Designing a minibinder against a DUF192 domain

The binder covers a surface made of a short helix, several loops and a few strand residues, where hydrophobic side chains lie beside backbone groups available for hydrogen bonding. This surface belongs to a DUF192 domain-containing protein from Pseudomonadota, and the binder is an 80-residue miniprotein.

Target sequence: MLAAAGMAAVAGAQIAPIEDLTRFPRAVVEIETRDRVHRFDVRIADTPARQAQGLMFVRDLPADEGMLFVHEKPRPVSMWMKNTYIELDMLFAGADGRIVHIAERARPHSLDTIGTDVPVAAVLEIRGGEVERRGIRVGDRLEWRRVE

Starting binder: GGQKLKPAEFFGYVLKQWSKKDKIPLKVFLIIAEEPGYLAEMFEELTPENREEIKKLVEEDEEFREAYEELVEKYKEELQ

The two are predicted to dock like this:
Amino acid sequence: MLAAAGMAAVAGAQIAPIEDLTRFPRAVVEIETRDRVHRFDVRIADTPARQAQGLMFVRDLPADEGMLFVHEKPRPVSMWMKNTYIELDMLFAGADGRIVHIAERARPHSLDTIGTDVPVAAVLEIRGGEVERRGIRVGDRLEWRRVE
Amino acid sequence: GGQKLKPAEFFGYVLKQWSKKDKIPLKVFLIIAEEPGYLAEMFEELTPENREEIKKLVEEDEEFREAYEELVEKYKEELQ
Repeated sequence: MLAAAGMAAVAGAQIAPIEDLTRFPRAVVEIETRDRVHRFDVRIADTPARQAQGLMFVRDLPADEGMLFVHEKPRPVSMWMKNTYIELDMLFAGADGRIVHIAERARPHSLDTIGTDVPVAAVLEIRGGEVERRGIRVGDRLEWRRVE
Repeated sequence: GGQKLKPAEFFGYVLKQWSKKDKIPLKVFLIIAEEPGYLAEMFEELTPENREEIKKLVEEDEEFREAYEELVEKYKEELQ
């Protein structure tokens, strides 16, 4: 559950998020490492507007939750930390579900472009530090399924 | 974070949504436009199809027209 979704309604103080995060579709992500499977409950950014918004304005993200950015056709994906208050780990997965690139502890508010030139089918954003804590590595398999 | 989209491509998507009555607030571009040059890149790279759709929406939808005029005014301010 994304606790900071309540900031979506603060229209008068600052520019509000594009869409209430509770309206994003839900999914379960499983990442298989050598030792175990790690499960995350995520929201899906499946449209350009949701992808642009991502986790902007979120002030708290549980360690087992995140945002999954998905593309029907694999493509290079550029991410940034604009309007992002919390540190995030970003995991880039190819069409075969293998993680091809990881950016750990992306810096809040940074406008630096984060990405890879290798086409990806999905990007997972989770709380910064979880990749290290869980021992997730490039090459690990990431799978996901929608939840109604 | 968020995905860093090409400005004109994202605006073209938003125009298509407005034509389908999914009125994504144009102020989203003010949120993203805090990066210098964003609105300039957006307006300079609009396709002829984008421009025709803008013309139709400005004529047909007062809410769109008002929001669009605010974006244009912000862009003009950045040129000064």

All structures here are computed, and so is every verdict on whether a change helps binding; nothing is measured.

The binder's N-terminal tail, residues 1 to 5, makes backbone hydrogen bonds to target Q51, L55, S78 and W80. Binder L5, F10 and Y13 rest on the target helix around P48, while the binder's second helix reaches target I15, I18 and K82. Each candidate is made from the baseline, the best design so far, and compared with it.

Q3I, in the tail, leaves the ranking about level. Isoleucine gives up glutamine's hydrogen bond to target H71, keeps the packing on Q51, V77 and M79, and adds F69. Binder E9 also loses its salt bridge to target R75. Hydrophobic gain and polar loss may cancel, and the baseline stays.

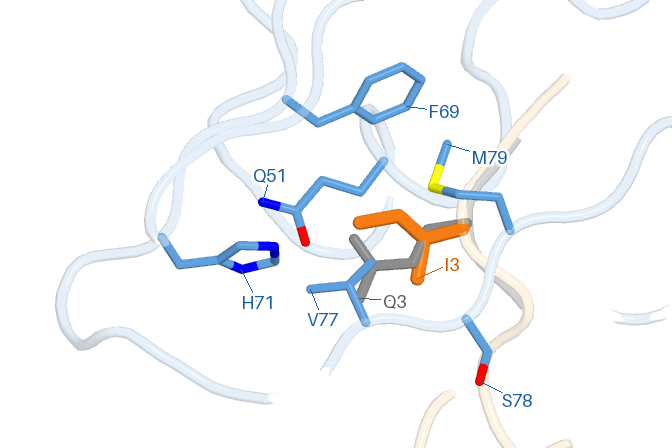
Q3I beside target Q51, F69, H71, V77 and M79, with the old side chain gray, the new one orange and target residues blue. The close-ups each come from a single predicted structure, whose polar contacts are dashed; the text goes by what most predictions agree on, which may be fewer bonds.

L5T+L30E+E35L ranks far lower, and the candidate cannot be placed reliably on the target. In the baseline, L5 lies against target P48 and A52, E35 lies against W80, and L30 makes no lasting contact. Threonine may cover the helix poorly, but any of the changes could be responsible.

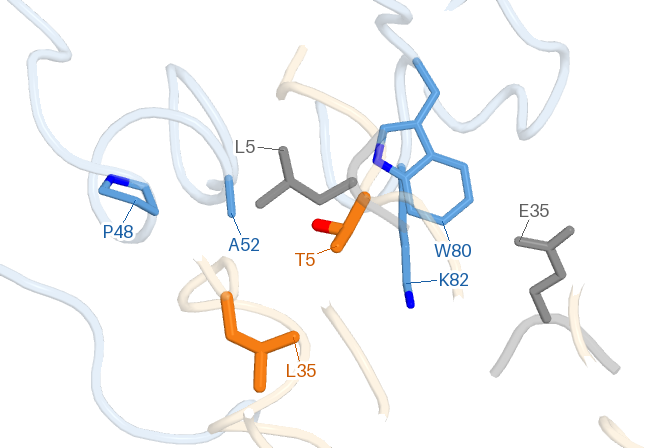
L5T and E35L near target P48, A52, W80 and K82.

Q3I+I31D is superior by the score and becomes the baseline. In the second helix, I31 only packed on target I15. Aspartate keeps that contact and adds a salt bridge and backbone hydrogen bond to K82, plus a hydrogen bond to N83. Since Q3I alone is neutral, the gain probably comes from placing a negative charge beside the target's lysine.

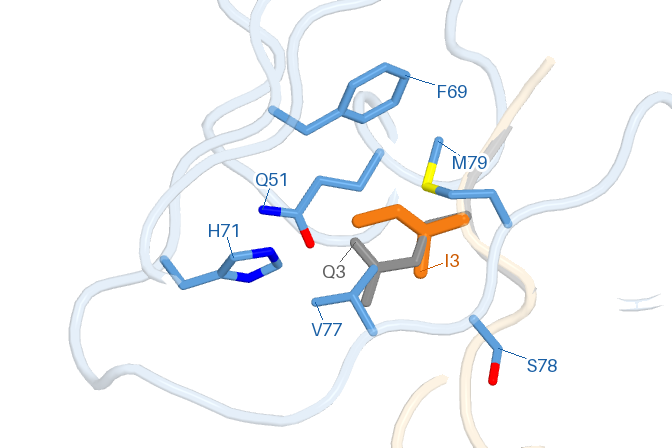
Q3I among target Q51, F69, H71, V77 and M79.

With K4E+F10Y+E35D, the modelled interaction gets much weaker. E4 retains the lysine's contacts with target S78, W80 and T113 despite the reversed charge. Y10 trades target A52 for A49, and the shorter D35 leaves W80, only grazing K82 and L111. Binder D31 also loses its bond to target N83, so the blame cannot be assigned.

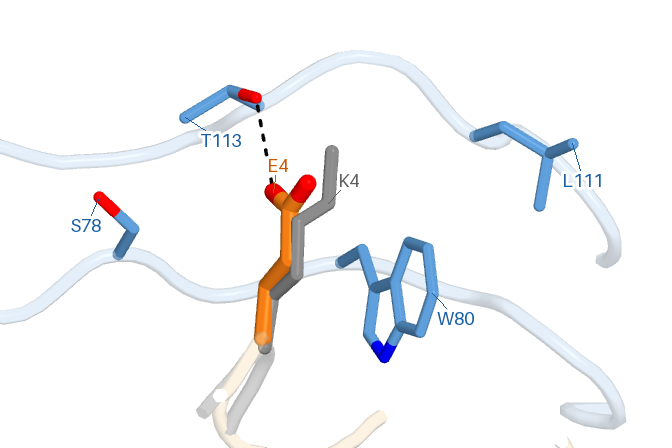
K4E beside target S78, W80, L111 and T113.

F10Y alone is expected to hurt greatly, enough that it could account for the previous result. The ring, on the binder's first helix, again keeps target P48 and shifts from A52 to A49. Tyrosine adds just a hydroxyl, which is probably costly to accommodate against these nonpolar side chains.

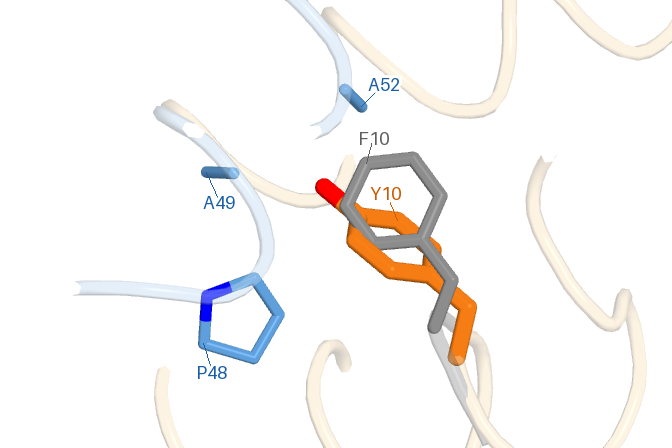
F10Y against target P48, A49 and A52.

K4E+Y13L is far inferior by the score and yields no trustworthy bound arrangement. The changes reverse a charge beside target S78, W80 and T113 and remove an aromatic ring from P48 and A49. Either could matter, as neither is tested alone.

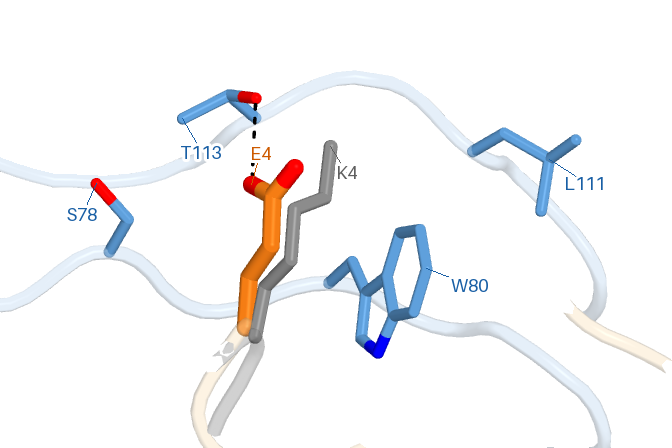
K4E near target S78, W80, L111 and T113.

F10I ranks lower. Phenylalanine covers target P48 and A52, whereas isoleucine only brushes A52, and binder L5 loses its own contact there. Being hydrophobic is apparently not enough: this position seems to need the reach and flat face of the ring.

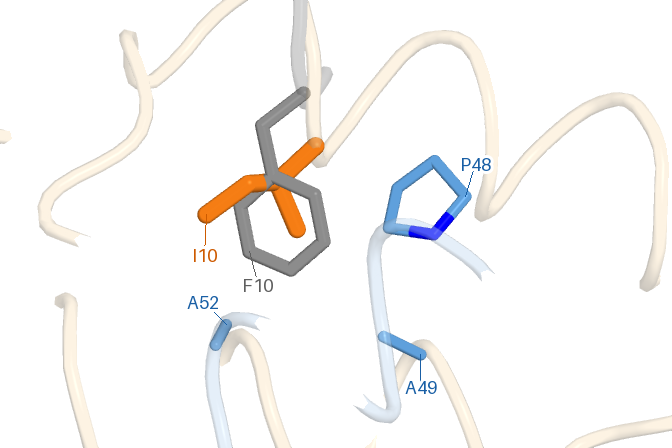
F10I beside target P48, A49 and A52.

For G2P+E9S+E34H, the ranking falls sharply. Proline keeps the backbone bond to target W80 and adds packing on A52, Q53, M56 and W80, but binder G1 loses its bonds to L55 and T84. S9 gives up a marginal contact with target R75, and H34 a salt bridge to K82. A rigid proline may unseat the tail's tip, though the lost charges could also contribute.

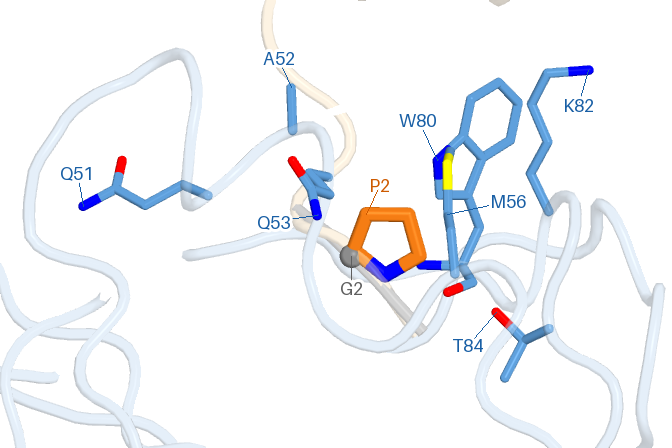
G2P among target A52, Q53, M56, W80 and T84.

G1L+L5Q makes the modelled interaction much weaker. Leucine at the tip packs on target M79, W80, M81, M90 and E125, but the backbone hydrogen bond to E125 disappears, and binder I3 loses target V77. Q5 replaces hydrophobic contact with target P48 and A52 by a hydrogen bond to the P48 backbone. Both changes are plausible culprits.

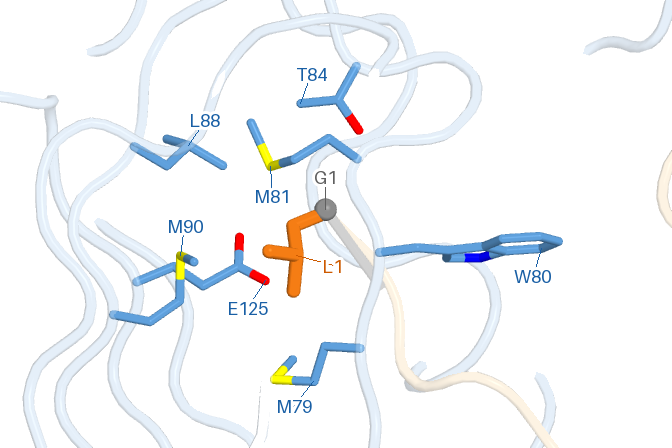
G1L among target M79, W80, M81, M90 and E125.

D31Y is expected to hurt. Tyrosine keeps the packing on target I15 but loses the salt bridge and hydrogen bonds to K82 and N83. Both isoleucine and tyrosine lack these links, which supports the idea that this site prefers a small acid.

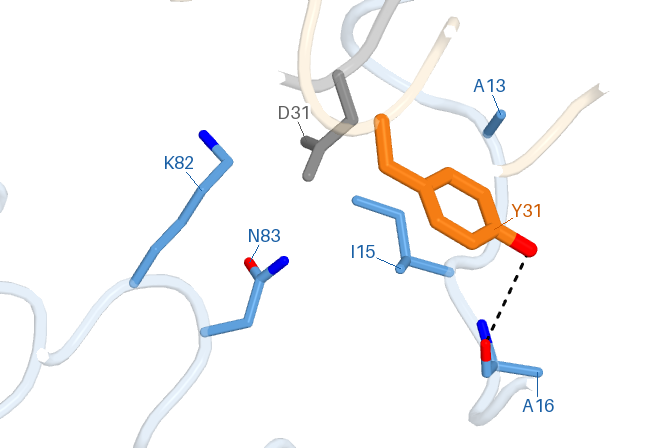
D31Y near target I15, K82 and N83.

I24L+I32M+E35Q is inferior by the score. L24 moves from faint contact with target I18 and A49 to packing on P17 and E19, M32 adds A52 to its W80 contact, and Q35 stays on W80. Elsewhere, binder Y13 loses target A49 and binder E34 loses its salt bridge to K82. These losses may outweigh the new packing, but no single cause emerges.

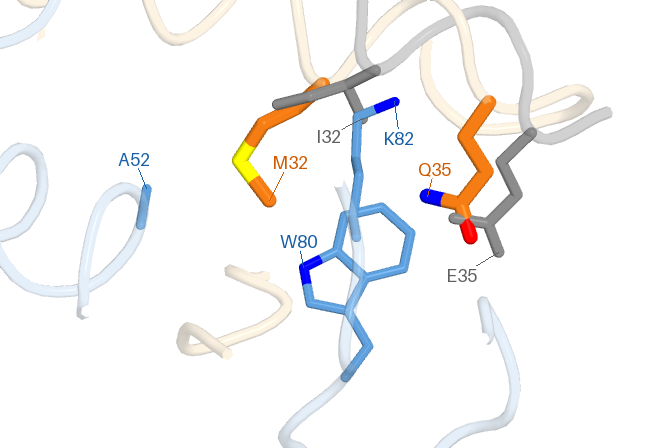
I32M and E35Q near target A52, W80 and K82.

K4R+I32V+E35H ranks higher, and all three changes enter the baseline. Arginine keeps lysine's contacts and adds a hydrogen bond to the backbone of target L111, which suits its broad, donor-rich end. The smaller V32 packs on target I18, A52 and M56 instead of W80, while H35 takes over glutamate's contact with W80. The credit belongs to the set.

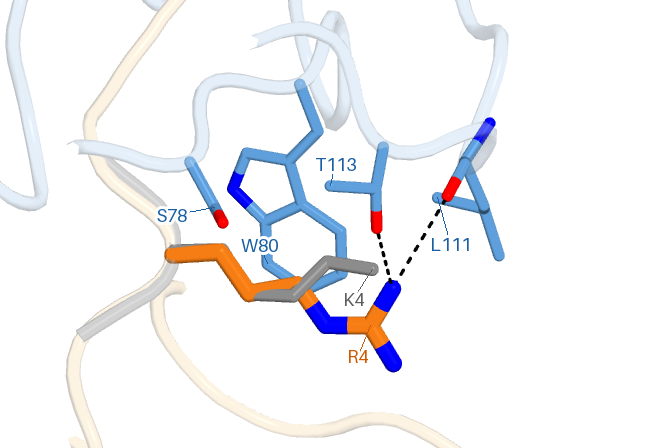
K4R beside target S78, W80, L111 and T113.

L5Y+E9N+E34V ranks far lower. Y5 extends leucine's contact with target P48 to Q51 and A52, and hydrogen bonds to Q51. N9 loses a salt bridge to target R75, while V34 keeps a backbone bond to K82. The removal of two acids may matter, but the contacts do not readily explain so large a drop.

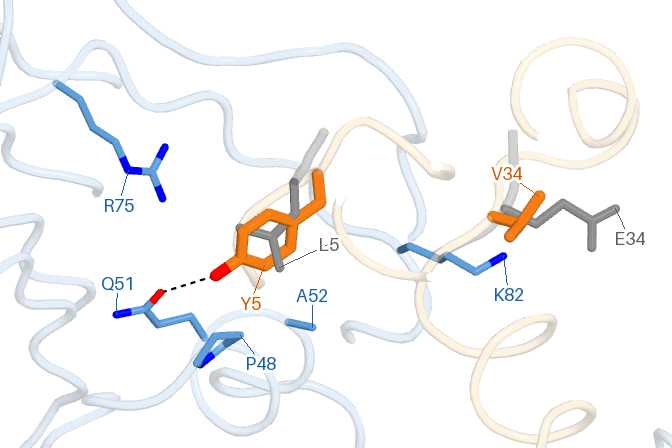
L5Y and E34V near target P48, Q51, A52 and K82.

F10D is expected to hurt severely, and no dependable model of the complex results. A short, charged side chain replaces the ring that covers target P48, A49 and A52. As with tyrosine and isoleucine, the likely problem is a poorer match to this nonpolar patch.

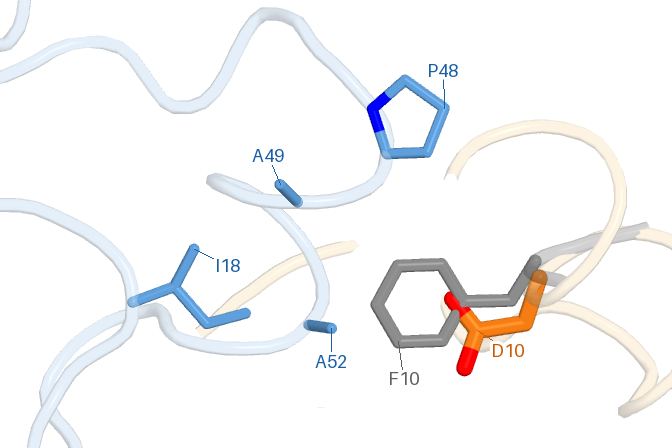
F10D, laid onto the baseline's pose, near target P48, A49 and A52.

G1M is far inferior by the score. Like leucine before it, methionine gains packing on target M79, W80, M81 and M90 while losing the backbone hydrogen bond to E125, and binder I3 again loses target V77. Here the change stands alone, suggesting that a bulky side chain keeps the tip from seating properly.

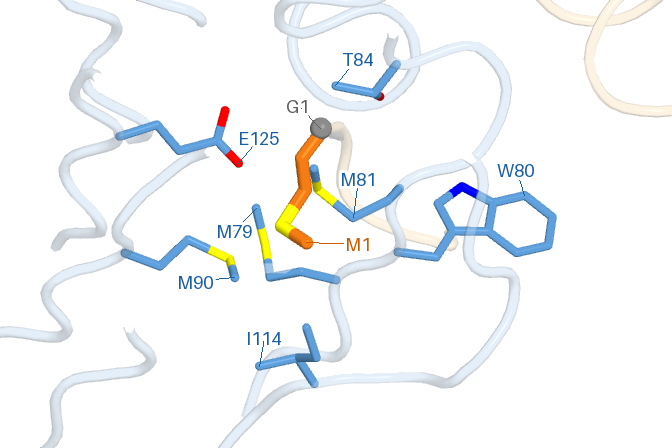
G1M among target M79, W80, M81, M90 and E125.

With K21G, the modelled interaction gets stronger, and the change is kept. Neither residue at this loop position makes lasting contact with the target. Binder I24, P25 and V28 gain packing on target E19, A49 and A52, respectively, while binder R4 loses its bond to T113. Glycine may let the second helix settle differently, but the same gains appear in a poorer candidate, so contacts alone do not explain the result.

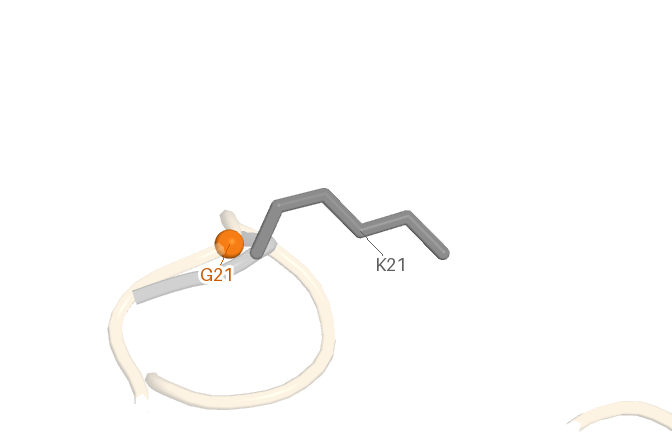
K21G, with no target residue close enough to be drawn.

This candidate is the best overall. It carries Q3I+K4R+K21G+I31D+I32V+E35H, ranks far higher than the start, and has a confidently predicted interface.

Final binder: GGIRLKPAEFFGYVLKQWSKGDKIPLKVFLDVAEHPGYLAEMFEELTPENREEIKKLVEEDEEFREAYEELVEKYKEELQ

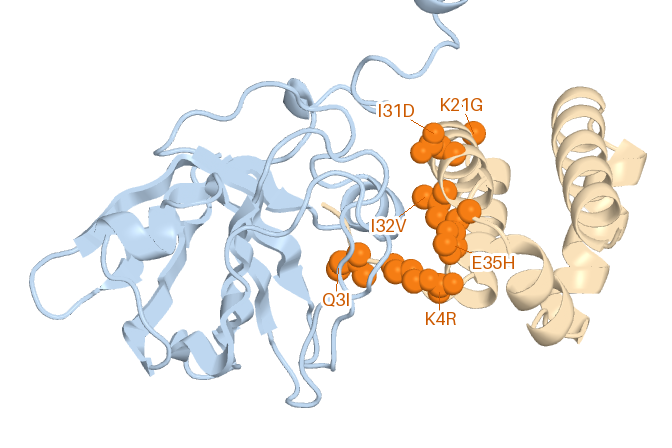
The final complex, with the target pale blue, the binder pale orange and side chains that differ from the start as orange spheres.

The predictions favor a tail anchored through its backbone, with glycine at binder position 1, and probably at 2, so that the tip can bond to target L55, W80, T84 and E125. Position 3 accepts glutamine or isoleucine against target V77 and M79. On the target helix at P48, A49 and A52, they favor phenylalanine at binder position 10, flanked by L5 and Y13, although those two are never varied alone. Beside target K82 and N83 they favor aspartate at binder position 31. Binder R4, V32 and H35 are supported as a group around target W80, and glycine is preferred in the loop at 21.

The changes to avoid are bulk at position 1, tyrosine, isoleucine or aspartate at 10, and loss of the acid at 31. An acid at 4 is suspect, though never isolated. Added packing is not expected to help when it costs the hydrogen bonds that hold the tail's tip.